Swapping residues in a nanobody against a winged helix-turn-helix protein

The target is a winged helix-turn-helix domain-containing protein from Halobacteriales, possibly one domain of it: MDRQSAHWMKREDERILEFLEEEGLSTASLISREVFESVSMGHVRERLHMLAGAELVGSLTTDRTHWELTQAGQRYLDGDLDAENQPRPRLGRVLRND

The starting binder is this nanobody, numbered sequentially along the chain: QVQLQESGGGLVQAGGSLRLSCAASGQIDSIYFMGWFRQAPGKEREFVALIIRSNGRLYYADSVQGRFTISRDNAETTVYLQMNSLKPEDTAVYYCAARLSKTVNLGGDDYYWGQGTQVTVSS

Backbone model:
Amino acid sequence: MDRQSAHWMKREDERILEFLEEEGLSTASLISREVFESVSMGHVRERLHMLAGAELVGSLTTDRTHWELTQAGQRYLDGDLDAENQPRPRLGRVLRND
Amino acid sequence: QVQLQESGGGLVQAGGSLRLSCAASGQIDSIYFMGWFRQAPGKEREFVALIIRSNGRLYYADSVQGRFTISRDNAETTVYLQMNSLKPEDTAVYYCAARLSKTVNLGGDDYYWGQGTQVTVSS
């Protein structure tokens, strides 16, 4: 079953979600090092916040440094959820429509 | 069902050390991680440290990195928190926690908690 991505998603987003599926819990630093050759920790953190806005990931900690996959994120990876139907990430949706 | 029992709290002067223990019983084979959270008076409960059961990977809050060490026994039923270089801001009730699920249900609480053990750091 093919995954149904949303218009605001970037290529890095699926790689992040796949890593969280395998690891279960992670940080932007670990994801940047293990998943990507040239994507910075800052960019990974931006994508994690976007994914959190769509409820595809959640933060274990109140300081938002430790991340995990939600059940919606798992369903997205399984092809069982259309990411366009998730809550729209605040920053990307608002800015892009302008 | 998982039961958690903490021990090792107490009163210590700043710069001192304490070691907390948490023993798990019940359906321990289904635990995804065990770890420690703490709650100071008037504050929300916050993450301190955890260990992933399957691979032993460790995670720490920034505020304790380099001062606290989480570890476990060979049977993987007891986790320890070695707390060094303690500061007054480390004063809190420390709770052992276990979670069974790799993924979270947003809005749900998937944790099992111990009763808590008081750590007080005097200046």

All structures and binding changes described here are computational predictions, not experimental observations.

Problem: The first mutant combines Y59D and K102S. The binder's Y59, in CDR2, hydrogen-bonds to the backbone of target L25 and lies against L25, S26 and H66. K102, in CDR3, hydrogen-bonds to the backbone of target E21 and E22 and touches G24. What follows?

Solution: Predicted affinity is lower, and the mutant cannot be placed reliably on the target. Shorter side chains may fail to reach these partners, though the two effects cannot be separated.

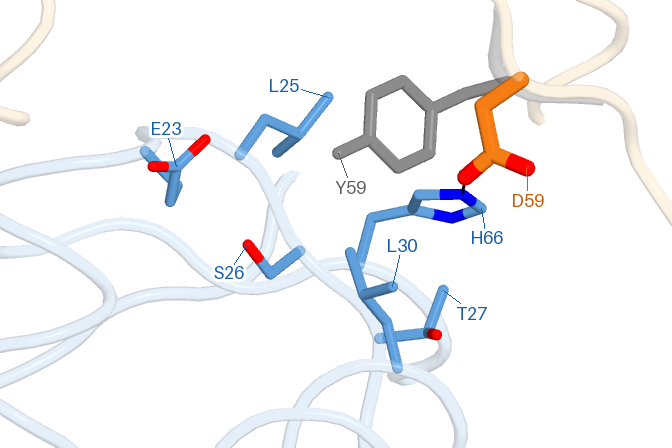
Y59D near target L25, S26 and H66, with the old side chain gray, the new one orange and target residues blue. Only one of the repeated predictions is pictured each time, with dashes for its possible hydrogen bonds; the text goes by what most predictions agree on, which may be fewer bonds.

Problem: The binder's N55, in CDR2, only grazes target E23, while L106, in CDR3, rests on target E55 and T70. How does N55F with L106H fare?

Solution: The calculation disfavors the pair and settles on no dependable binding position. Polar histidine may replace leucine poorly, but either swap could be responsible.

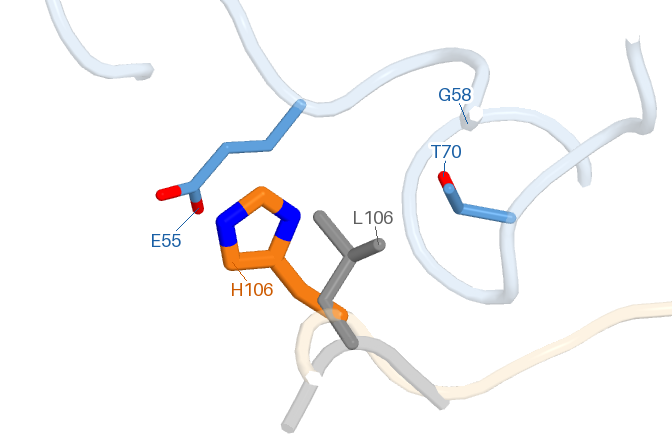
L106H beside target E55, G58 and T70.

Problem: G107, in CDR3, has no side chain and no lasting contact with the target. What does G107Y do?

Solution: It brings a predicted gain. The tyrosine lies against target E55 and hydrogen-bonds to it. Elsewhere, binder Y32 loses its bond to the backbone of target E23 and its contact with G24, and binder F47 leaves target H66. The new grip on E55 apparently outweighs these losses, and the working design now carries G107Y.

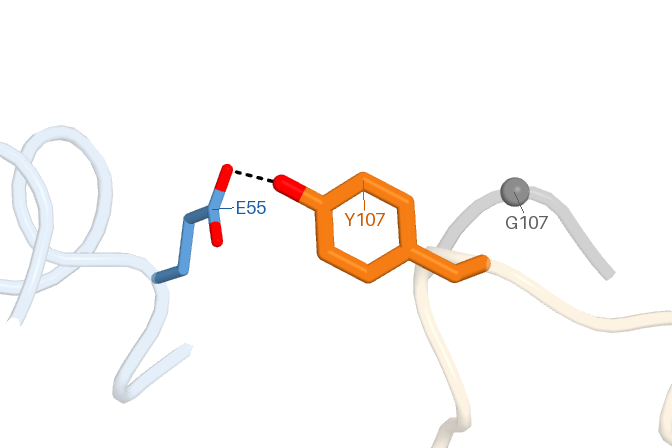
G107Y beside target E55.

Problem: In the working design, K102 hydrogen-bonds to the backbone of target E22 and touches G24. What is the effect of K102V?

Solution: The swap is predicted to be deleterious, and the mutant's placement is uncertain. Valine has no side-chain hydrogen-bond donor and no positive charge, both of which probably suit the target's acidic E21 to E23 stretch.

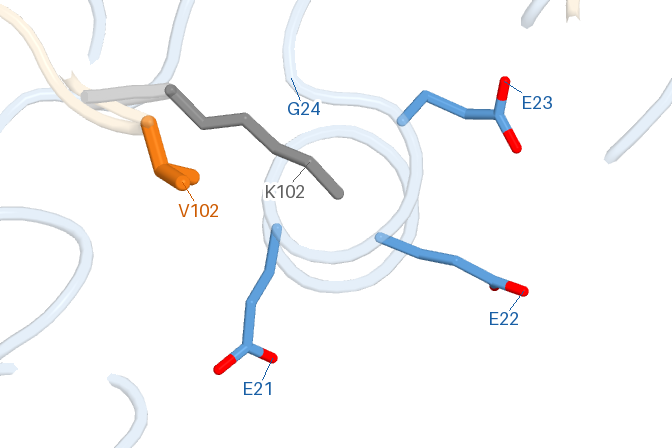
K102V near target E21, E22, E23 and G24.

Problem: R99, in CDR3, forms a salt bridge with target E68. What happens with R99F?

Solution: A large predicted loss follows, with no trustworthy model of the complex. Phenylalanine offers bulk but no charge, likely leaving the E68 carboxylate without its partner.

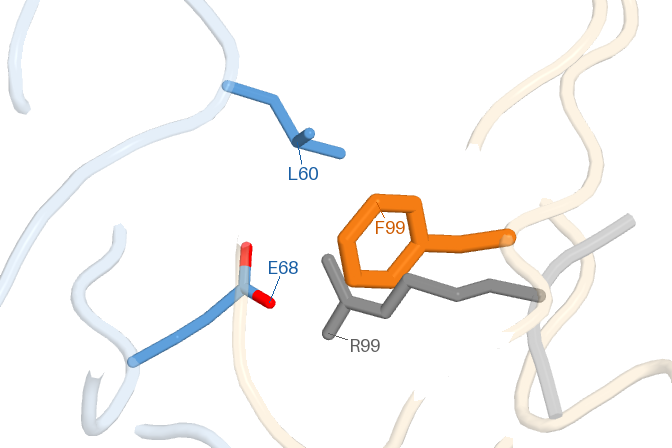
R99F near target L60 and E68.

Problem: Y32, in CDR1, now hydrogen-bonds to the backbone of target L25, and L106 sits against target E55 and T70. How do Y32W and L106I behave together?

Solution: The modelled interface deteriorates, and no binding position is convincing. Tryptophan lacks the tyrosine hydroxyl and isoleucine branches closer to the backbone than leucine, so either might spoil the fit.

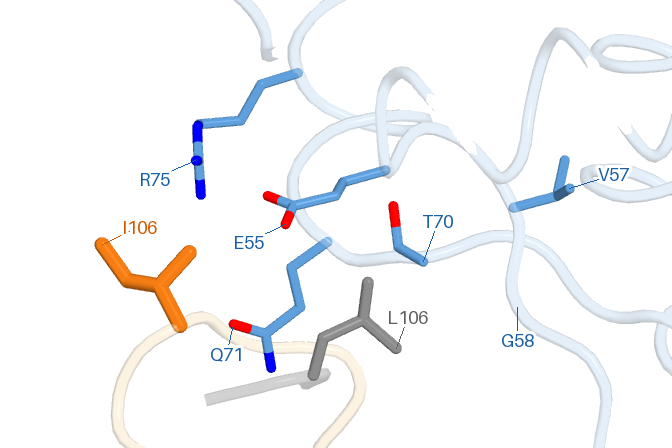
L106I overlaid on the working design's pose, near target E55, T70 and Q71.

Problem: This mutant pairs R99Y, at the salt bridge to target E68, with N105Y, where the CDR3 asparagine leans on target Q71. What is the result?

Solution: Predicted affinity is much lower, and the arrangement of the complex is unresolved. Tyrosine cannot supply arginine's charge, a plausible cause, although this mutant alone cannot apportion the loss.

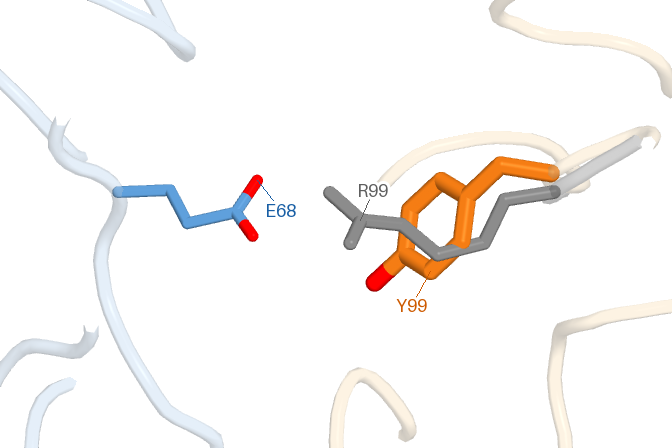
R99Y overlaid on the working design's pose, near target E68.

Problem: L106V shortens the side chain that meets target E55 and T70 but keeps it nonpolar. How does that turn out?

Solution: The calculation strongly disfavors it and finds no reliable placement. Hydrophobicity is apparently not enough, perhaps because valine falls short of the surface that leucine covers.

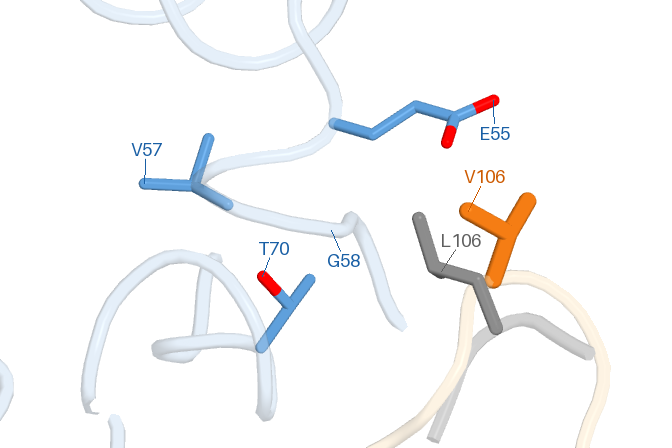
L106V beside target E55, V57, G58 and T70.

Problem: L106K puts a long, positive side chain where leucine touches target E55 and T70. What does the calculation give?

Solution: It gives a large predicted loss and an uncertain complex. Lysine could in principle pair with E55, but the site seems to value leucine's compact nonpolar shape over an opposite charge.

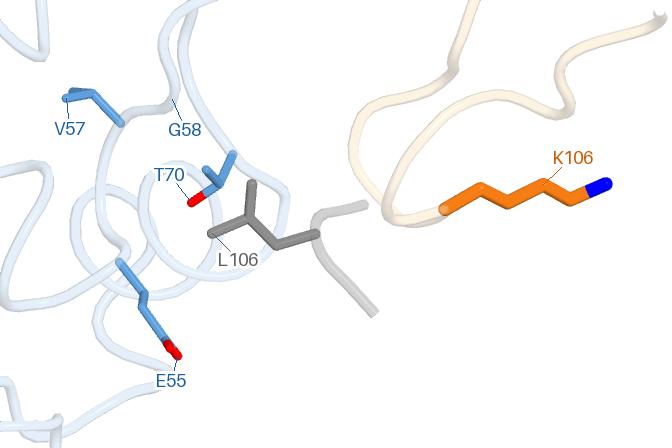
L106K overlaid on the working design's pose, near target E55 and T70.

Problem: What does N105Y do by itself, replacing the asparagine that contacts target Q71?

Solution: It is predicted to be deleterious, again without a dependable binding position. The large ring may fit poorly beside Q71. The loss is smaller than with R99Y included, suggesting that both swaps hurt in that double mutant.

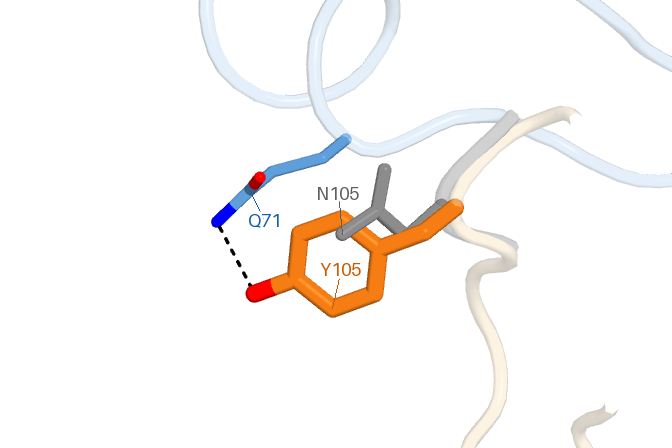
N105Y beside target Q71.

Problem: R99N exchanges the arginine paired with target E68 for a short, polar amide. How does the interface respond?

Solution: The modelled interface deteriorates sharply, leaving the binder's position in doubt. Asparagine can form hydrogen bonds, but probably lacks both the reach and the charge for E68.

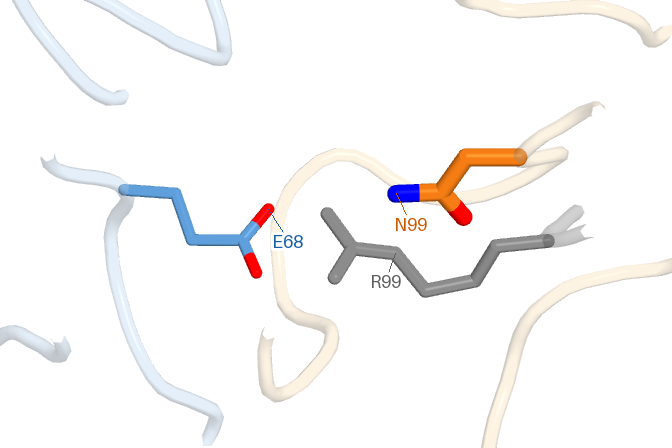
R99N near target E68.

Problem: R99G removes the side chain that pairs with target E68 altogether. What comes of it?

Solution: Predicted affinity falls steeply, and no reliable complex emerges. Aromatic, polar and minimal replacements all fare badly here, which points to the missing salt bridge more than to crowding.

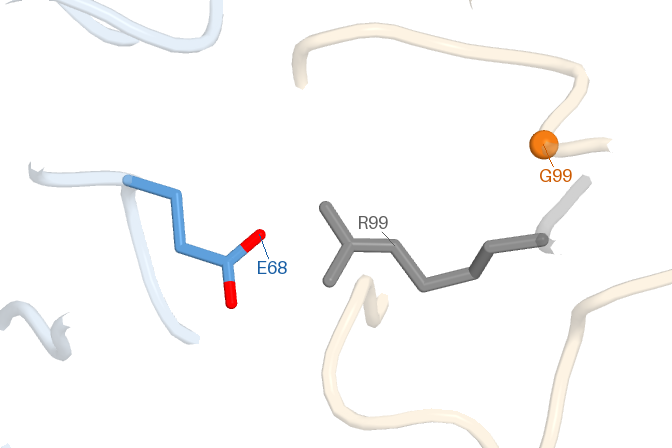
R99G near target E68.

Problem: Binder Y32 and Y59 each hydrogen-bond to the backbone of target L25, and Y59 also lies against L25 and H66. What is the effect of Y32S with Y59D?

Solution: The pair is predicted to be strongly deleterious, with no clear docking position. Small side chains probably cannot reach that backbone, and aspartate adds negative charge near an acidic region. Neither swap is tested alone.

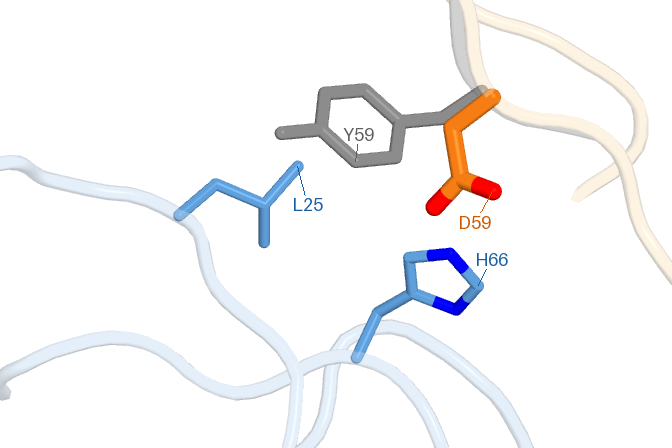
Y59D overlaid on the working design's pose, near target L25 and H66.

Problem: T103, in CDR3, sits against target L69, T70 and Q71. What does T103I change?

Solution: The modelled interface improves. Isoleucine touches the same residues, while binder F47 regains target H66 and binder Y59 regains target S26. Isoleucine keeps threonine's branching but adds nonpolar surface, which may fit this patch more snugly. T103I joins the working design.

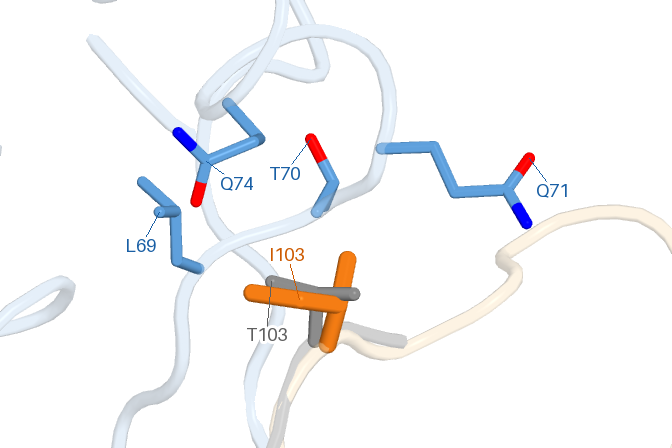
T103I beside target L69, T70, Q71 and Q74.

Problem: L106F places an aromatic ring where leucine meets target E55 and T70. How does this mutant do?

Solution: Predicted affinity is far lower, and the model cannot position the binder with any certainty. A broad, rigid ring may be the wrong shape for this spot.

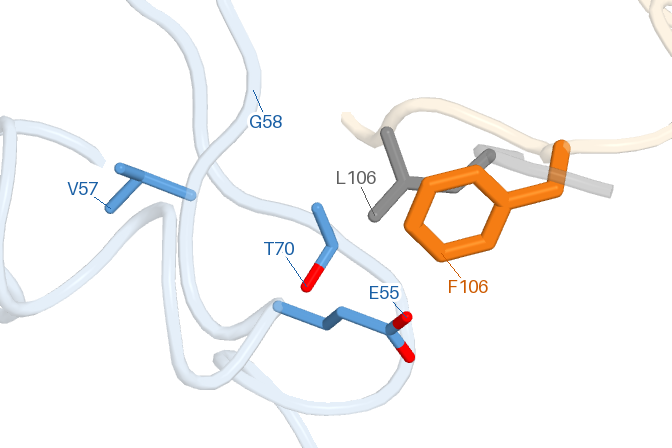
L106F beside target E55, V57, G58 and T70.

Problem: In CDR3, D109 has no steady target contact and Y111 only brushes target L60. What happens with D109N and Y111D together?

Solution: The calculation favors the pair, and both enter the working design. Neither new residue holds a contact with the target and the net charge is unchanged, so the contacts do not explain the gain. Neither swap can be credited alone.

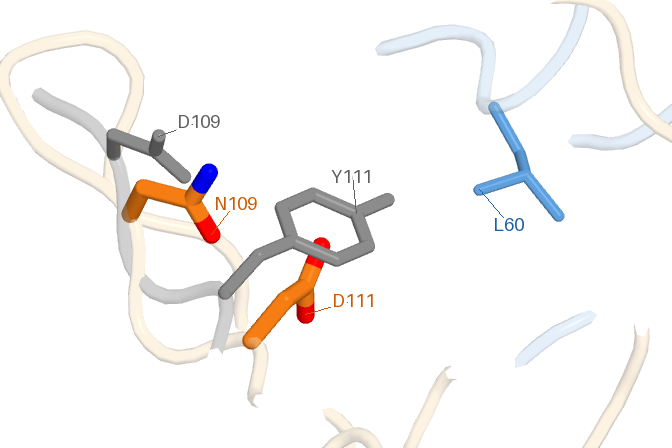
Y111D and D109N, shown with target L60.

Problem: L106Y brings a ring and a hydroxyl to the position facing target E55 and T70. What is the outcome?

Solution: The result is a large predicted loss. Tyrosine still touches E55 but gives up T70. Binder D62 is no longer close to the like-charged target D63, yet that does not rescue the mutant. As with the other replacements, leucine's particular shape seems to be what is missed.

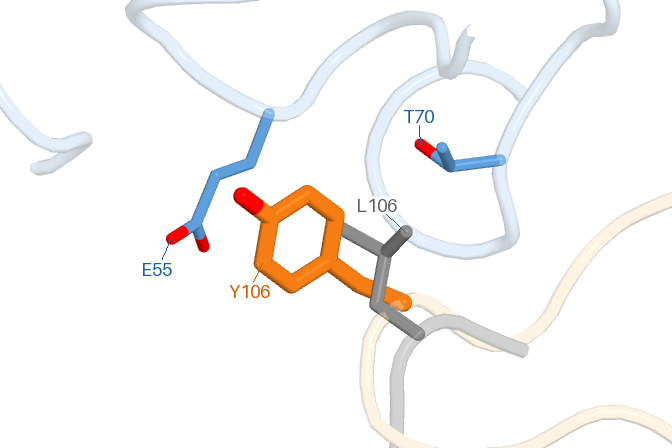
L106Y beside target E55 and T70.

Problem: Neither the binder's L58, in CDR2, nor D110, in CDR3, keeps a steady contact with the target. How do L58I and D110N fare together?

Solution: They are predicted to be beneficial, and the working design takes both. Neither new residue makes a lasting contact, so the cause is unclear. Removing a negative charge may help against this acidic target, but D110N is not tested alone.

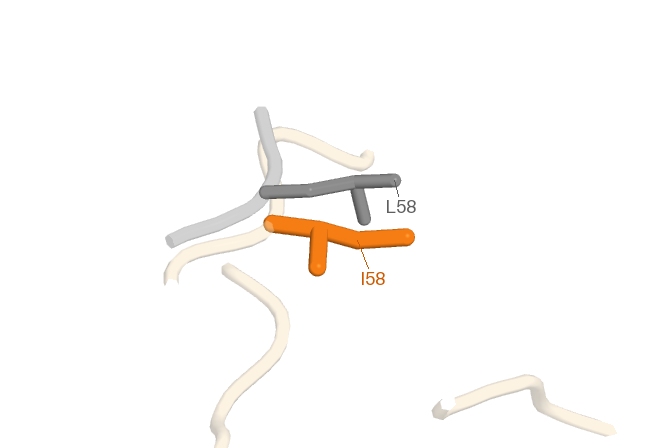
L58I, with no target residue close enough to be drawn.

The best design carries L58I, T103I, G107Y, D109N, D110N and Y111D. Its predicted binding is far better than the start's, and its interface is modelled with confidence: QVQLQESGGGLVQAGGSLRLSCAASGQIDSIYFMGWFRQAPGKEREFVALIIRSNGRIYYADSVQGRFTISRDNAETTVYLQMNSLKPEDTAVYYCAARLSKIVNLYGNNDYWGQGTQVTVSS

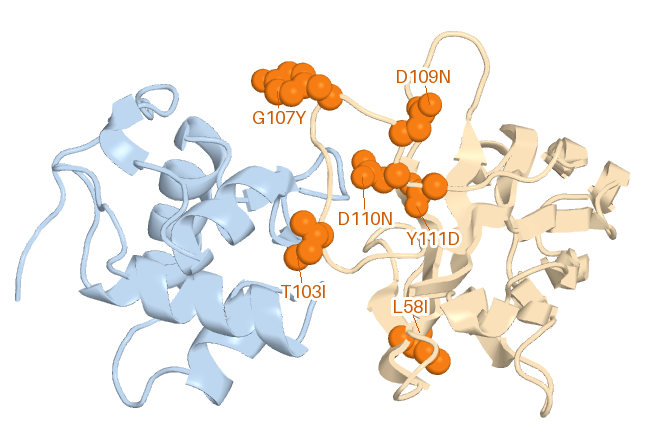
The final complex, with the target pale blue, the binder pale orange and side chains that differ from the start as orange spheres.

The predictions favor a binder whose CDR3 lies along target E68 to Q71, with V104 hydrogen-bonding backbone to backbone with L69 and Q71. They favor arginine at binder position 99 for target E68, and leucine at 106 against E55 and T70. Branched, nonpolar isoleucine suits 103, asparagine is preferred to tyrosine at 105, and tyrosine at 107 adds a hydrogen bond to E55.

Around target E22 to L25, the model favors keeping binder K102, Y32 and Y59, all bonded to the target's backbone, although the tyrosines are changed only in double mutants. Binder R57 pairs with target E23, L50 touches L25, and framework F37 and F47 cover L60, but these positions are untested.

The calculation argues most strongly against an uncharged residue at 99 and against smaller, charged or aromatic replacements at 106. It also disfavors valine at 102 and shrinking both tyrosines that meet L25. The paired swaps at 109 and 111 and at 58 and 110 show that predicted gains can also come from outside the direct contacts.